# Designing a nanobody against ribonuclease VapC

The target is VapC, a bacterial ribonuclease known as the toxin of many toxin–antitoxin systems. The site is a mostly helical surface where a hydrophobic patch lies among acidic side chains.

Target sequence: MSEVVLDASALLAVFNGEPGSDRVIEALPEAVISAVNLAEVATKLQERGMPDDRIRANIEALELTVIPLEMGLAIDTGLLRAATRSAGLSLGDRACLALAGSLGATAVTTDRAWQDLDIGIAIELAR

Starting nanobody: DVQLQASGGGSVQAGGSLRLSCVASQNVSSFFFTGWYRQVPGSQRERVALILKGLILYAGSVEGRFTISRDNAKNSIYLQMNNLKPEDSAVYYCRALGKSTYWGQGTQVTVSS

A model of the two together, with the target as the first chain:
Amino acid sequence: MSEVVLDASALLAVFNGEPGSDRVIEALPEAVISAVNLAEVATKLQERGMPDDRIRANIEALELTVIPLEMGLAIDTGLLRAATRSAGLSLGDRACLALAGSLGATAVTTDRAWQDLDIGIAIELAR
Amino acid sequence: DVQLQASGGGSVQAGGSLRLSCVASQNVSSFFFTGWYRQVPGSQRERVALILKGLILYAGSVEGRFTISRDNAKNSIYLQMNNLKPEDSAVYYCRALGKSTYWGQGTQVTVSS
């Protein structure tokens, strides 16, 4: 059973060499990611100028365990809106949290806004 | 217990080349991450290059000039540094991640103009 779920910011920290990247790298053997968050990572890499072929090759080279957003997770993602509204979390952020909740896993993020959430889902700030 | 022994630093004129080596006391194929970092006095250690599973990444400042590689038969990790610039001067450290995180001792690279 996987111990952590990465949000998009955590995986982007690895690509960009940002603070927190080392913690995320250490977690990768035990990590999964929602397909929604992977889509966000691809978008952000493209926005920063990485060619599409390189984005695809780099993501594939990581051999990530990617979890599709099936109906149960999709509904749970939507239902997290009320509890997370004050923190301003995106649909993708909520997909990460829903997956973490469903697996009993810790969500790993670089976004400090997640630390204040009291939603019954374990959250770790990668720094 | 894993030991990483870094070597290959030295002094070189701008435009020159150096090859850093990092020999592991255990099989390097068992590490899911290997990388090179560098540090100038007064600054934080910064990532230069990594191999993470099949992913290879470089810092923007060295892309196209540096090449990281791994030789499983020699239990070694390399950083080939070409077209060196004075701003590449730093202490270079190798790093590996398996059951734990392991750091090599630094090797000094000095590039004079």
């Amino acid at each position: 059973m996987s111990e952590v779920v990465l949000d998009a910011s955590a995986l982007l920290a690895v690509f960009n060499g940002e603070p927190g990247s080392d913690r995320v790298i250490e977690a990768l053997p035990e990590a999964v990611i929602s397909a929604v968050n992977l889509a966000e990572v691809a978008t952000k890499l493209q926005e920063r100028g990485m060619p599409d072929d390189r984005i695809r090759a780099n993501i594939e080279a990581l051999e990530l365990t990617v979890i599709p957003l099936e109906m149960g997770l999709a509904i749970d993602t939507g239902l997290l809106r009320a509890a997370t509204r004050s923190a301003g979390l995106s649909l993708g952020d909520r997909a990460c949290l829903a997956l973490a909740g469903s697996l009993g896993a810790t969500a790993v993020t670089t976004d400090r806004a997640w630390q204040d959430l009291d939603i019954g889902i374990a959250i770790e700030l990668a720094r | 217990d894993v030991q990483l022994q870094a070597s290959g630093g030295g002094s070189v004129q701008a435009g020159g080349s150096l090859r850093l080596s990092c020999v592991a006391s255990q099989n390097v194929s068992s590490f899911f991450f290997t990388g090179w970092y560098r540090q100038v006095p007064g600054s934080q250690r910064e990532r230069v290059a990594l191999i993470l599973k099949g992913l290879i990444l470089y810092a923007g400042s060295v892309e196209g000039r540096f090449t990281i590689s791994r030789d499983n038969a020699k239990n070694s990790i390399y950083l080939q540094m070409n077209n060196l610039k004075p701003e590449d001067s730093a202490v270079y450290y190798c790093r590996a991640l398996g059951k734990s995180t392991y750091w090599g001792q630094g090797t000094q690279v000095t590039v004079s103009s």

Numbering runs sequentially along each chain and follows no antibody scheme. At the start, the binder's CDR1 lies against target I25 and P29, CDR2 covers the area around target F15 and L62, and CDR3 reaches target D22, I25 and E26.

Every complex here is a computed model, and every outcome is a prediction rather than a measurement. Each step alters the incumbent, the best design so far, and is compared with it.

## Step 1: F33->L

Problem: F33 in CDR1 rests against target I25. What happens when a smaller leucine replaces it?

Solution: The variant ranks better and becomes the incumbent. L33 still touches target I25, while the contact with target L28 passes from binder L52 to F32. An aromatic ring seems unnecessary at position 33.

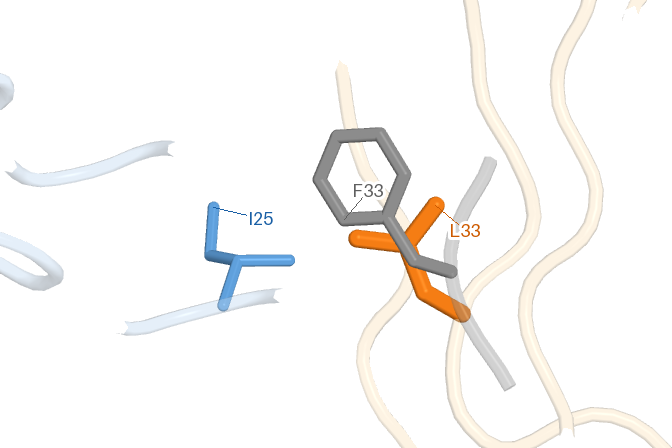
F33->L beside target I25, with the old side chain gray, the new one orange and the target blue. These views use one predicted model apiece and draw its polar contacts as dashes; some don't hold up in repeat predictions, and the text doesn't count them.

## Step 2: L52->F + K53->W + L55->Y

Problem: These CDR2 residues all touch target L62. K53 also forms a salt bridge with target E63, and L55 meets target F15 and N58. How do three aromatics fare?

Solution: Predicted affinity falls sharply, and the model cannot place the binder reliably. The rings may crowd the loop, but none can be blamed individually.

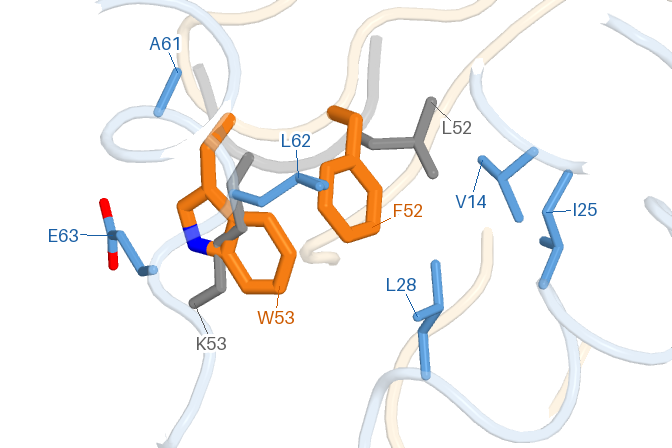
K53->W and L52->F, overlaid on the earlier pose, near target I25, L28, L62 and E63.

## Step 3: K53->R

Problem: K53 lies against target L62 and pairs with target E63. Does arginine, also positive, make a difference?

Solution: It is predicted to be tolerated, ranking about the same, so the incumbent keeps lysine. R53 touches target E63 and hydrogen-bonds to the backbone of target L62 and E63, apparently an even trade for the old contacts.

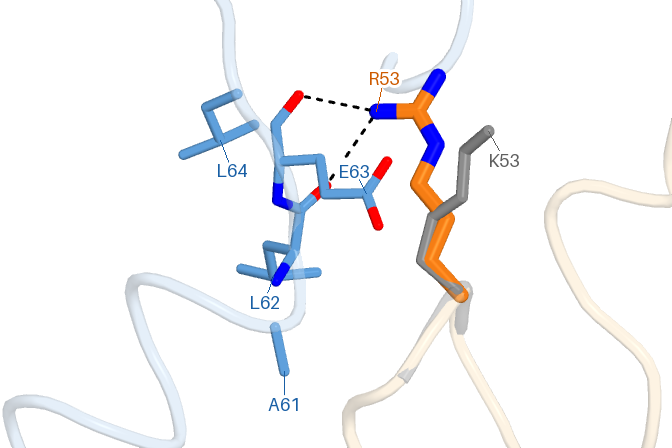
K53->R with target A61, L62, E63 and L64.

## Step 4: L55->W + G98->W

Problem: L55 sits against target F15, N58 and L62, while G98 in CDR3 only grazes target P29. What does tryptophan do at both positions?

Solution: The pair is predicted to be severely damaging, and no dependable binding pose emerges. Either large ring might lack room, and losing glycine could also strain CDR3.

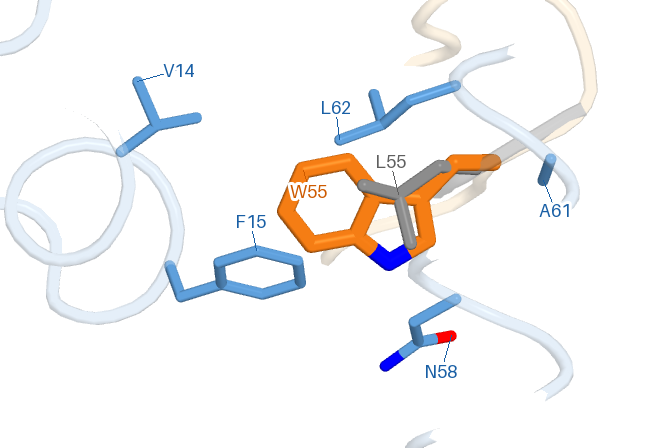
L55->W among target V14, F15, N58, A61 and L62.

## Step 5: F32->W + R95->I + L97->P

Problem: F32 in CDR1 touches target L28 and P29. In CDR3, R95 forms a salt bridge with target E26, and L97 contacts target I25, E26 and P29. How does this combination rank?

Solution: It ranks worse. W32 reaches target I25 and P29, but neither I95 nor P97 holds a lasting contact. Losing charge pairing and packing in CDR3 is a plausible cause.

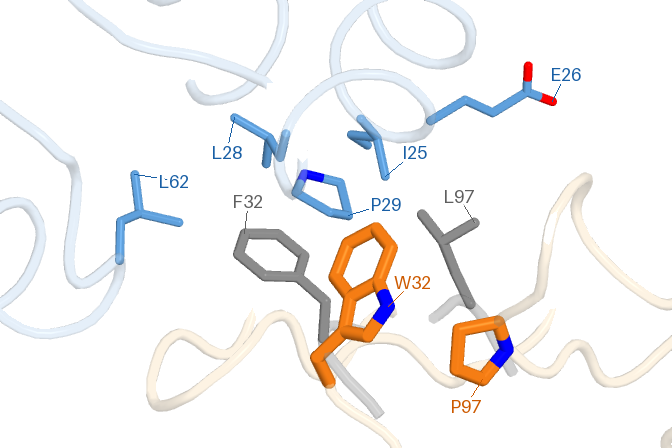
F32->W and L97->P near target I25, E26, L28 and P29.

## Step 6: F32->L + K53->T

Problem: F32 covers target L28 and P29, and K53 reaches target L62 and E63. What follows when both become smaller?

Solution: By the model, this variant is far less likely to bind, and its placement is uncertain. Trimming two loops together may remove too much packing, along with a charge suited to target E63.

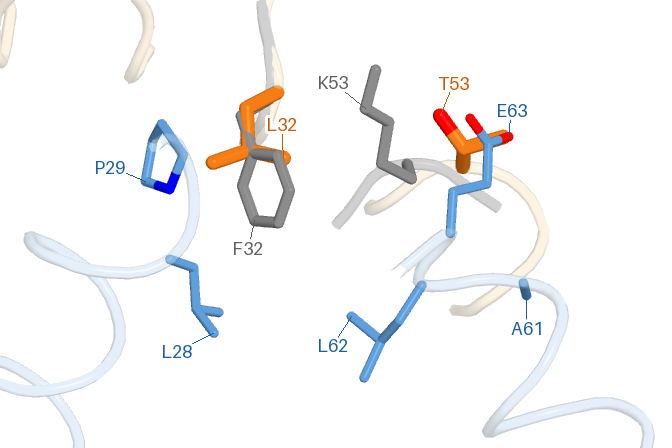
F32->L and K53->T, overlaid on the earlier pose, near target L28, P29, L62 and E63.

## Step 7: F32->H + G54->R + L97->V

Problem: F32 touches target L28 and P29, G54 in CDR2 shares a backbone hydrogen bond with target A61, and L97 meets target I25, E26 and P29. What do a polar ring, a positive charge and a shorter side chain bring?

Solution: Predicted affinity rises, and all three substitutions enter the incumbent. H32 hydrogen-bonds to the backbone of target I25 and stays against P29. Binder R54 keeps the bond to target A61, packs against it, and adds a hydrogen bond to the target E60 backbone and a salt bridge with target E63. V97 touches target E26.

The new polar contacts probably outweigh two lost links, from binder Y37 to target D22 and from binder R95 to target E26, though no substitution is tested alone.

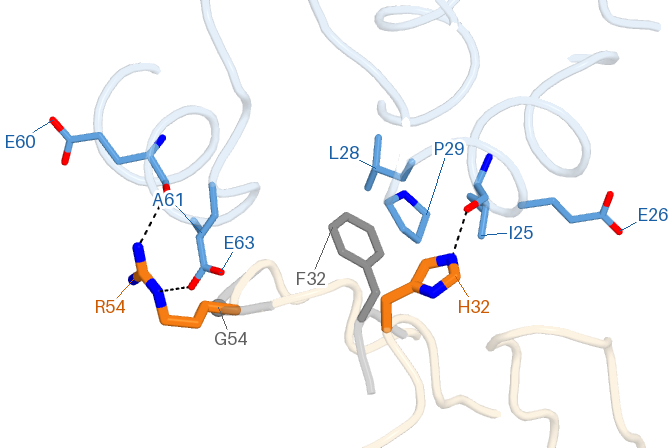
F32->H and G54->R with target I25, P29, E60, A61 and E63.

## Step 8: H32->K + K53->M + L55->F

Problem: H32 engages target I25 and P29, K53 now touches only target L62, and L55 meets target F15, N58 and L62. How does the interface respond to replacing all three?

Solution: Predicted affinity decreases greatly. K32 bonds to the backbone of target P29 instead of I25, M53 touches target L62 and E63, and F55 adds contact with target A61. Elsewhere, binder L52 leaves target L62 and salt bridges change partners. These mixed changes do not clearly explain so large a drop.

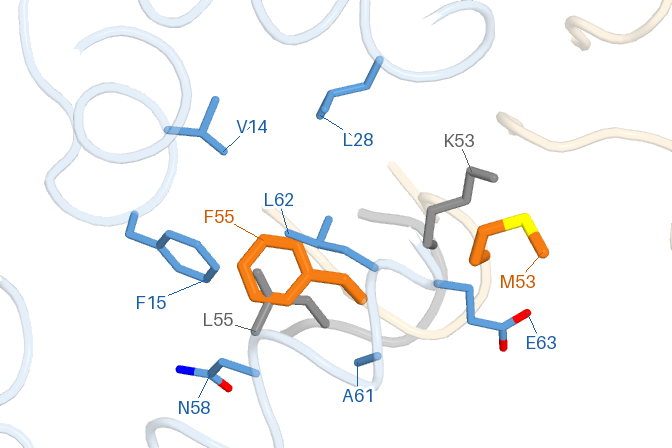
L55->F and K53->M near target F15, N58, A61, L62 and E63.

## Step 9: L55->T

Problem: L55 nestles against target F15, N58 and L62. What does a small, polar threonine do here?

Solution: The design ranks far worse. T55 hydrogen-bonds to the backbone of target N58 and L62 but no longer reaches F15, and binder R54 loses its bond to target E60. The added hydrogen bonds seem a poor replacement for leucine's hydrophobic fit.

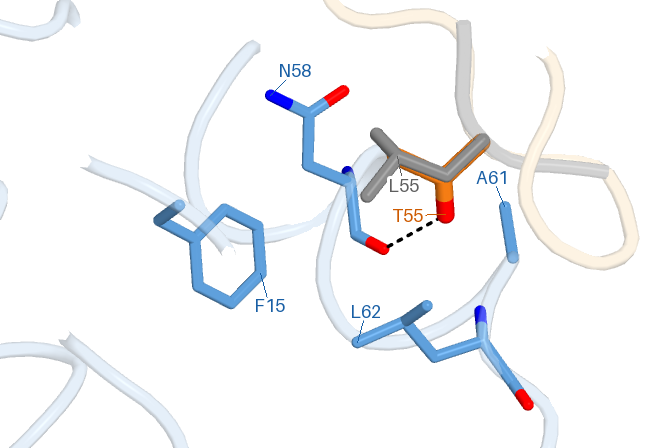
L55->T with target F15, N58, A61 and L62.

## Step 10: L55->F + R95->G

Problem: L55 contacts target F15, N58 and L62, and R95 pairs with target D22. What if the first grows and the second loses its side chain?

Solution: Predicted affinity drops steeply. F55 keeps leucine's partners and adds target A61, while G95 makes no stable contact and binder R47 pairs with target D22 instead. The ring may fit poorly, or glycine may loosen CDR3, where V97 loses target E26.

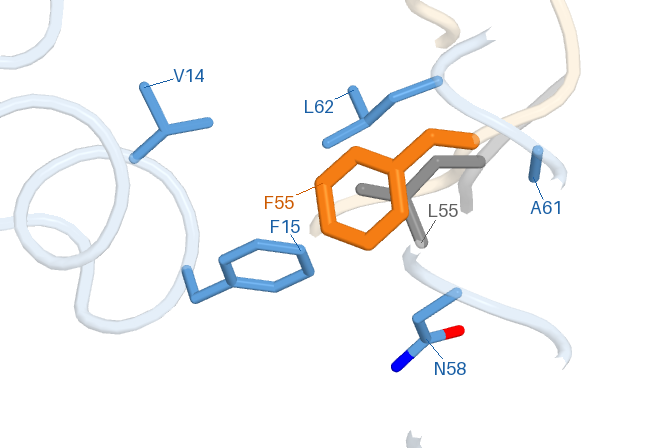
L55->F beside target V14, F15, N58, A61 and L62.

## Step 11: S30->R + H32->P + K53->Y

Problem: S30 in CDR1 has no lasting target contact, H32 engages target I25 and P29, and K53 touches target L62. Which way does the prediction move?

Solution: The combination is predicted to be highly damaging. R30 finds no partner, P32 only brushes target P29, and Y53 lies against target L28. Proline cannot donate histidine's hydrogen bond, which may account for part of the loss.

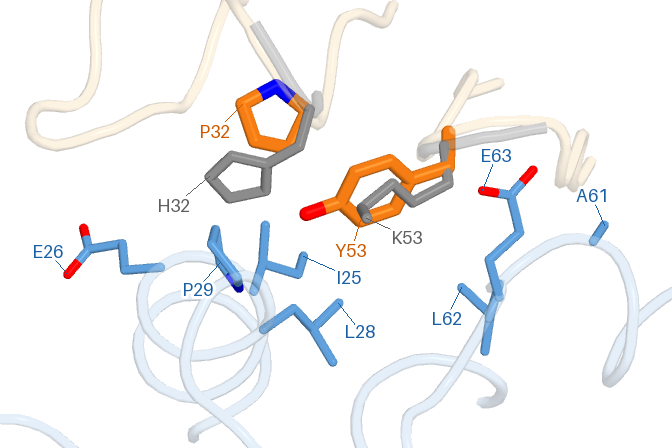
K53->Y and H32->P near target I25, L28, P29 and L62.

## Step 12: K53->I + V97->R + T101->Y

Problem: K53 touches target L62. In CDR3, V97 rests on target E26, which T101 only skims. What comes of moving a positive charge from CDR2 to CDR3 and adding a ring?

Solution: The model finds binding less likely. I53 touches target L62 and E63, R97 meets target I25 and E26 without a salt bridge, and Y101 has no steady partner. Binder H32 and L33 lose their contacts, so a disturbed CDR1 may be responsible.

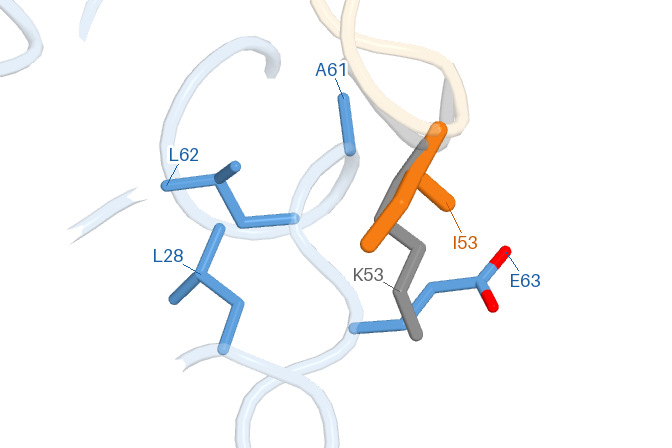
K53->I with target L28, A61, L62 and E63.

## Step 13: H32->F + R54->D

Problem: H32 bonds to the target I25 backbone, and binder R54 engages target E60, A61 and E63. What happens when phenylalanine returns and the charge at 54 is reversed?

Solution: The variant ranks much worse. F32 touches target I25 and P29 without the hydrogen bond. D54 keeps target A61 but loses the E60 bond and puts a negative charge near target E63, so repulsion probably contributes.

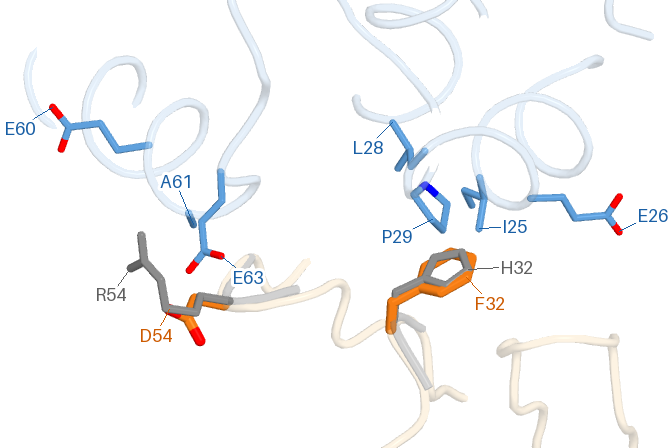
H32->F and R54->D near target I25, P29, E60, A61 and E63.

## Step 14: H32->F + T34->M + R54->G

Problem: H32 contacts target I25 and P29, binder R54 contacts target E60, A61 and E63, and T34 in CDR1 has no regular partner. How do the original residues at 32 and 54 fare with methionine at 34?

Solution: Predicted affinity decreases. F32 packs without hydrogen bonding, M34 makes no stable contact, and G54 keeps only the backbone bond to target A61. The milder loss than in step 13 fits the idea that a negative charge at 54 costs more than no charge, although M34 clouds the comparison.

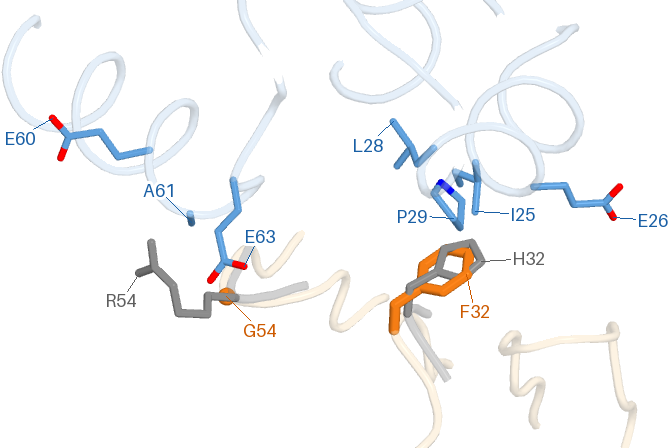
H32->F and R54->G near target I25, P29, E60, A61 and E63.

## Step 15: L33->M + K53->R

Problem: L33 leans on target I25, and K53 on target L62. What do two longer side chains of similar chemistry do?

Solution: The pair is predicted to be advantageous and joins the incumbent. M33 stays on target I25. R53 touches target L28 and E63 and hydrogen-bonds to the backbone of target L62 and E63, while framework R47 gains a bond to target S21.

Arginine alone made little difference in step 3, but in a different incumbent. The gain could therefore come from methionine, from arginine in its new surroundings, or from both.

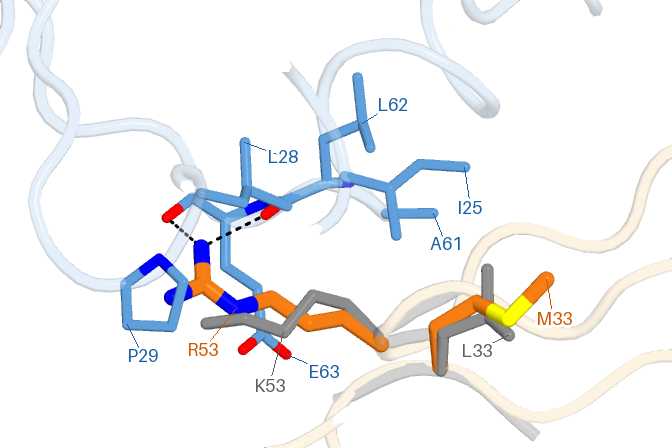
K53->R and L33->M with target I25, L28, L62 and E63.

## Step 16: M33->I

Problem: M33 lies against target I25. How does isoleucine, also hydrophobic, compare?

Solution: Predicted affinity falls a long way. I33 contacts target L28 and P29 instead, and binder H32 loses its hold on target I25 and P29. Phenylalanine, leucine and methionine can all reach target I25, so isoleucine's branch next to the backbone may be what shifts the loop.

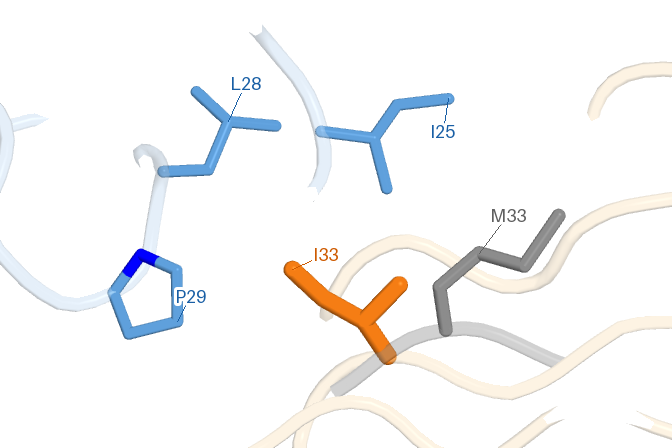
M33->I beside target I25, L28 and P29.

## Step 17: H32->K

Problem: H32 bonds to the backbone of target I25 and rests on P29. What does lysine do as the only substitution?

Solution: The design is much less likely to bind, by the model. K32 still touches target P29 but bonds to the backbone of E26. Binder V97 loses target E26, and binder R53 loses target L28. Histidine's compact shape and bond geometry appear to matter more than a positive charge.

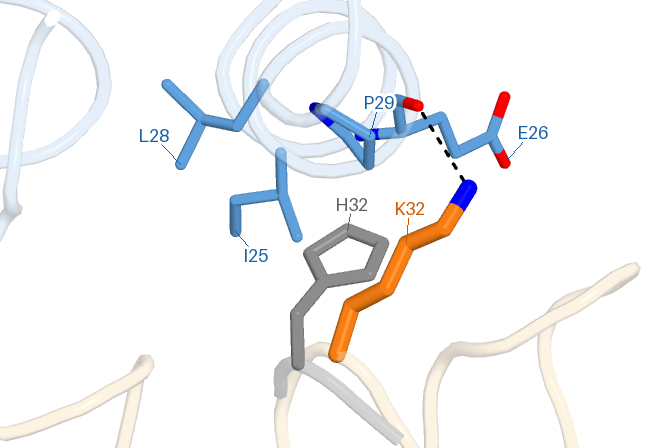
H32->K with target I25, E26, L28 and P29.

## Step 18: V28->I

Problem: Binder V28 in CDR1 has no persistent contact with the target. Does an extra carbon matter?

Solution: Predicted affinity is about unchanged, and the incumbent keeps valine. I28 also makes no lasting contact, which probably explains the result.

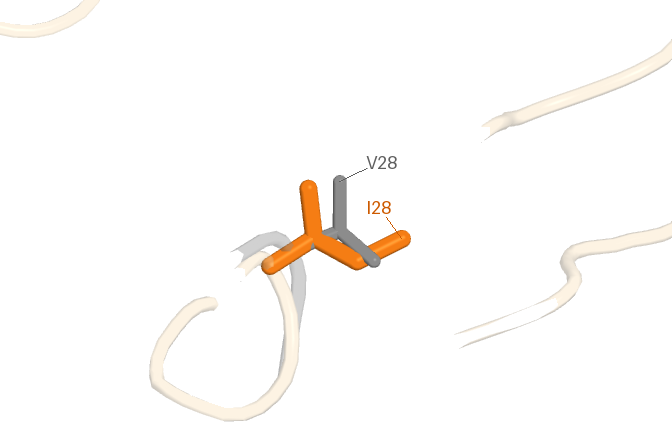
V28->I, with no target residue near enough to draw.

## What the target wants from a binder

The best design comes from step 15 and ranks far better than the start, with a confidently modelled interface. It carries F32->H + F33->M + K53->R + G54->R + L97->V.

Final nanobody: DVQLQASGGGSVQAGGSLRLSCVASQNVSSFHMTGWYRQVPGSQRERVALILRRLILYAGSVEGRFTISRDNAKNSIYLQMNNLKPEDSAVYYCRAVGKSTYWGQGTQVTVSS

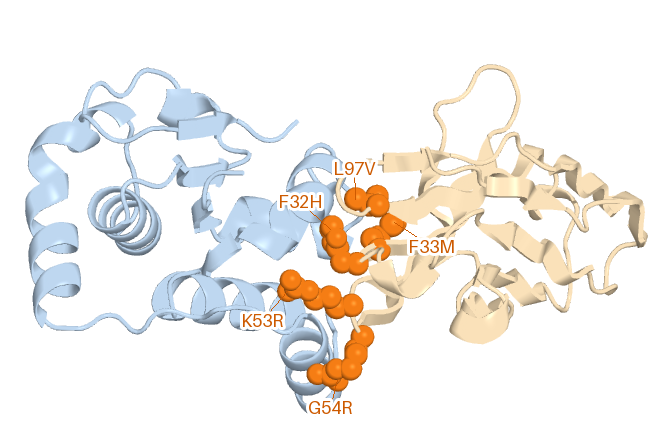
The final complex, with the target pale blue, the binder pale orange and side chains that differ from the start as orange spheres.

In CDR2, the predictions favor leucines on the hydrophobic patch and arginines at its edge. Binder L52, L55 and L57 together cover target F15, I25, L28 and L62. Binder R53 and R54 hydrogen-bond to the target backbone, and the latter pairs with target E63.

In CDR1, they favor histidine at 32, bonded to the target I25 backbone, and a flexible hydrophobic residue such as methionine at 33. In CDR3, the preferred design pairs R95 with target D22 and sets a small hydrophobic V97 against target I25 and E26. The framework contributes too, with binder R47 bonding to target V14 and S21, and binder E63 pairing with target R54.

The clearest substitutions to avoid, each predicted to be very damaging alone, are lysine at 32, isoleucine at 33 and threonine at 55. Aromatics at 53 or 55, a negative charge at 54, proline at 32 or 97, and removal of R95 also appear only in worse-ranked designs, although always alongside other substitutions.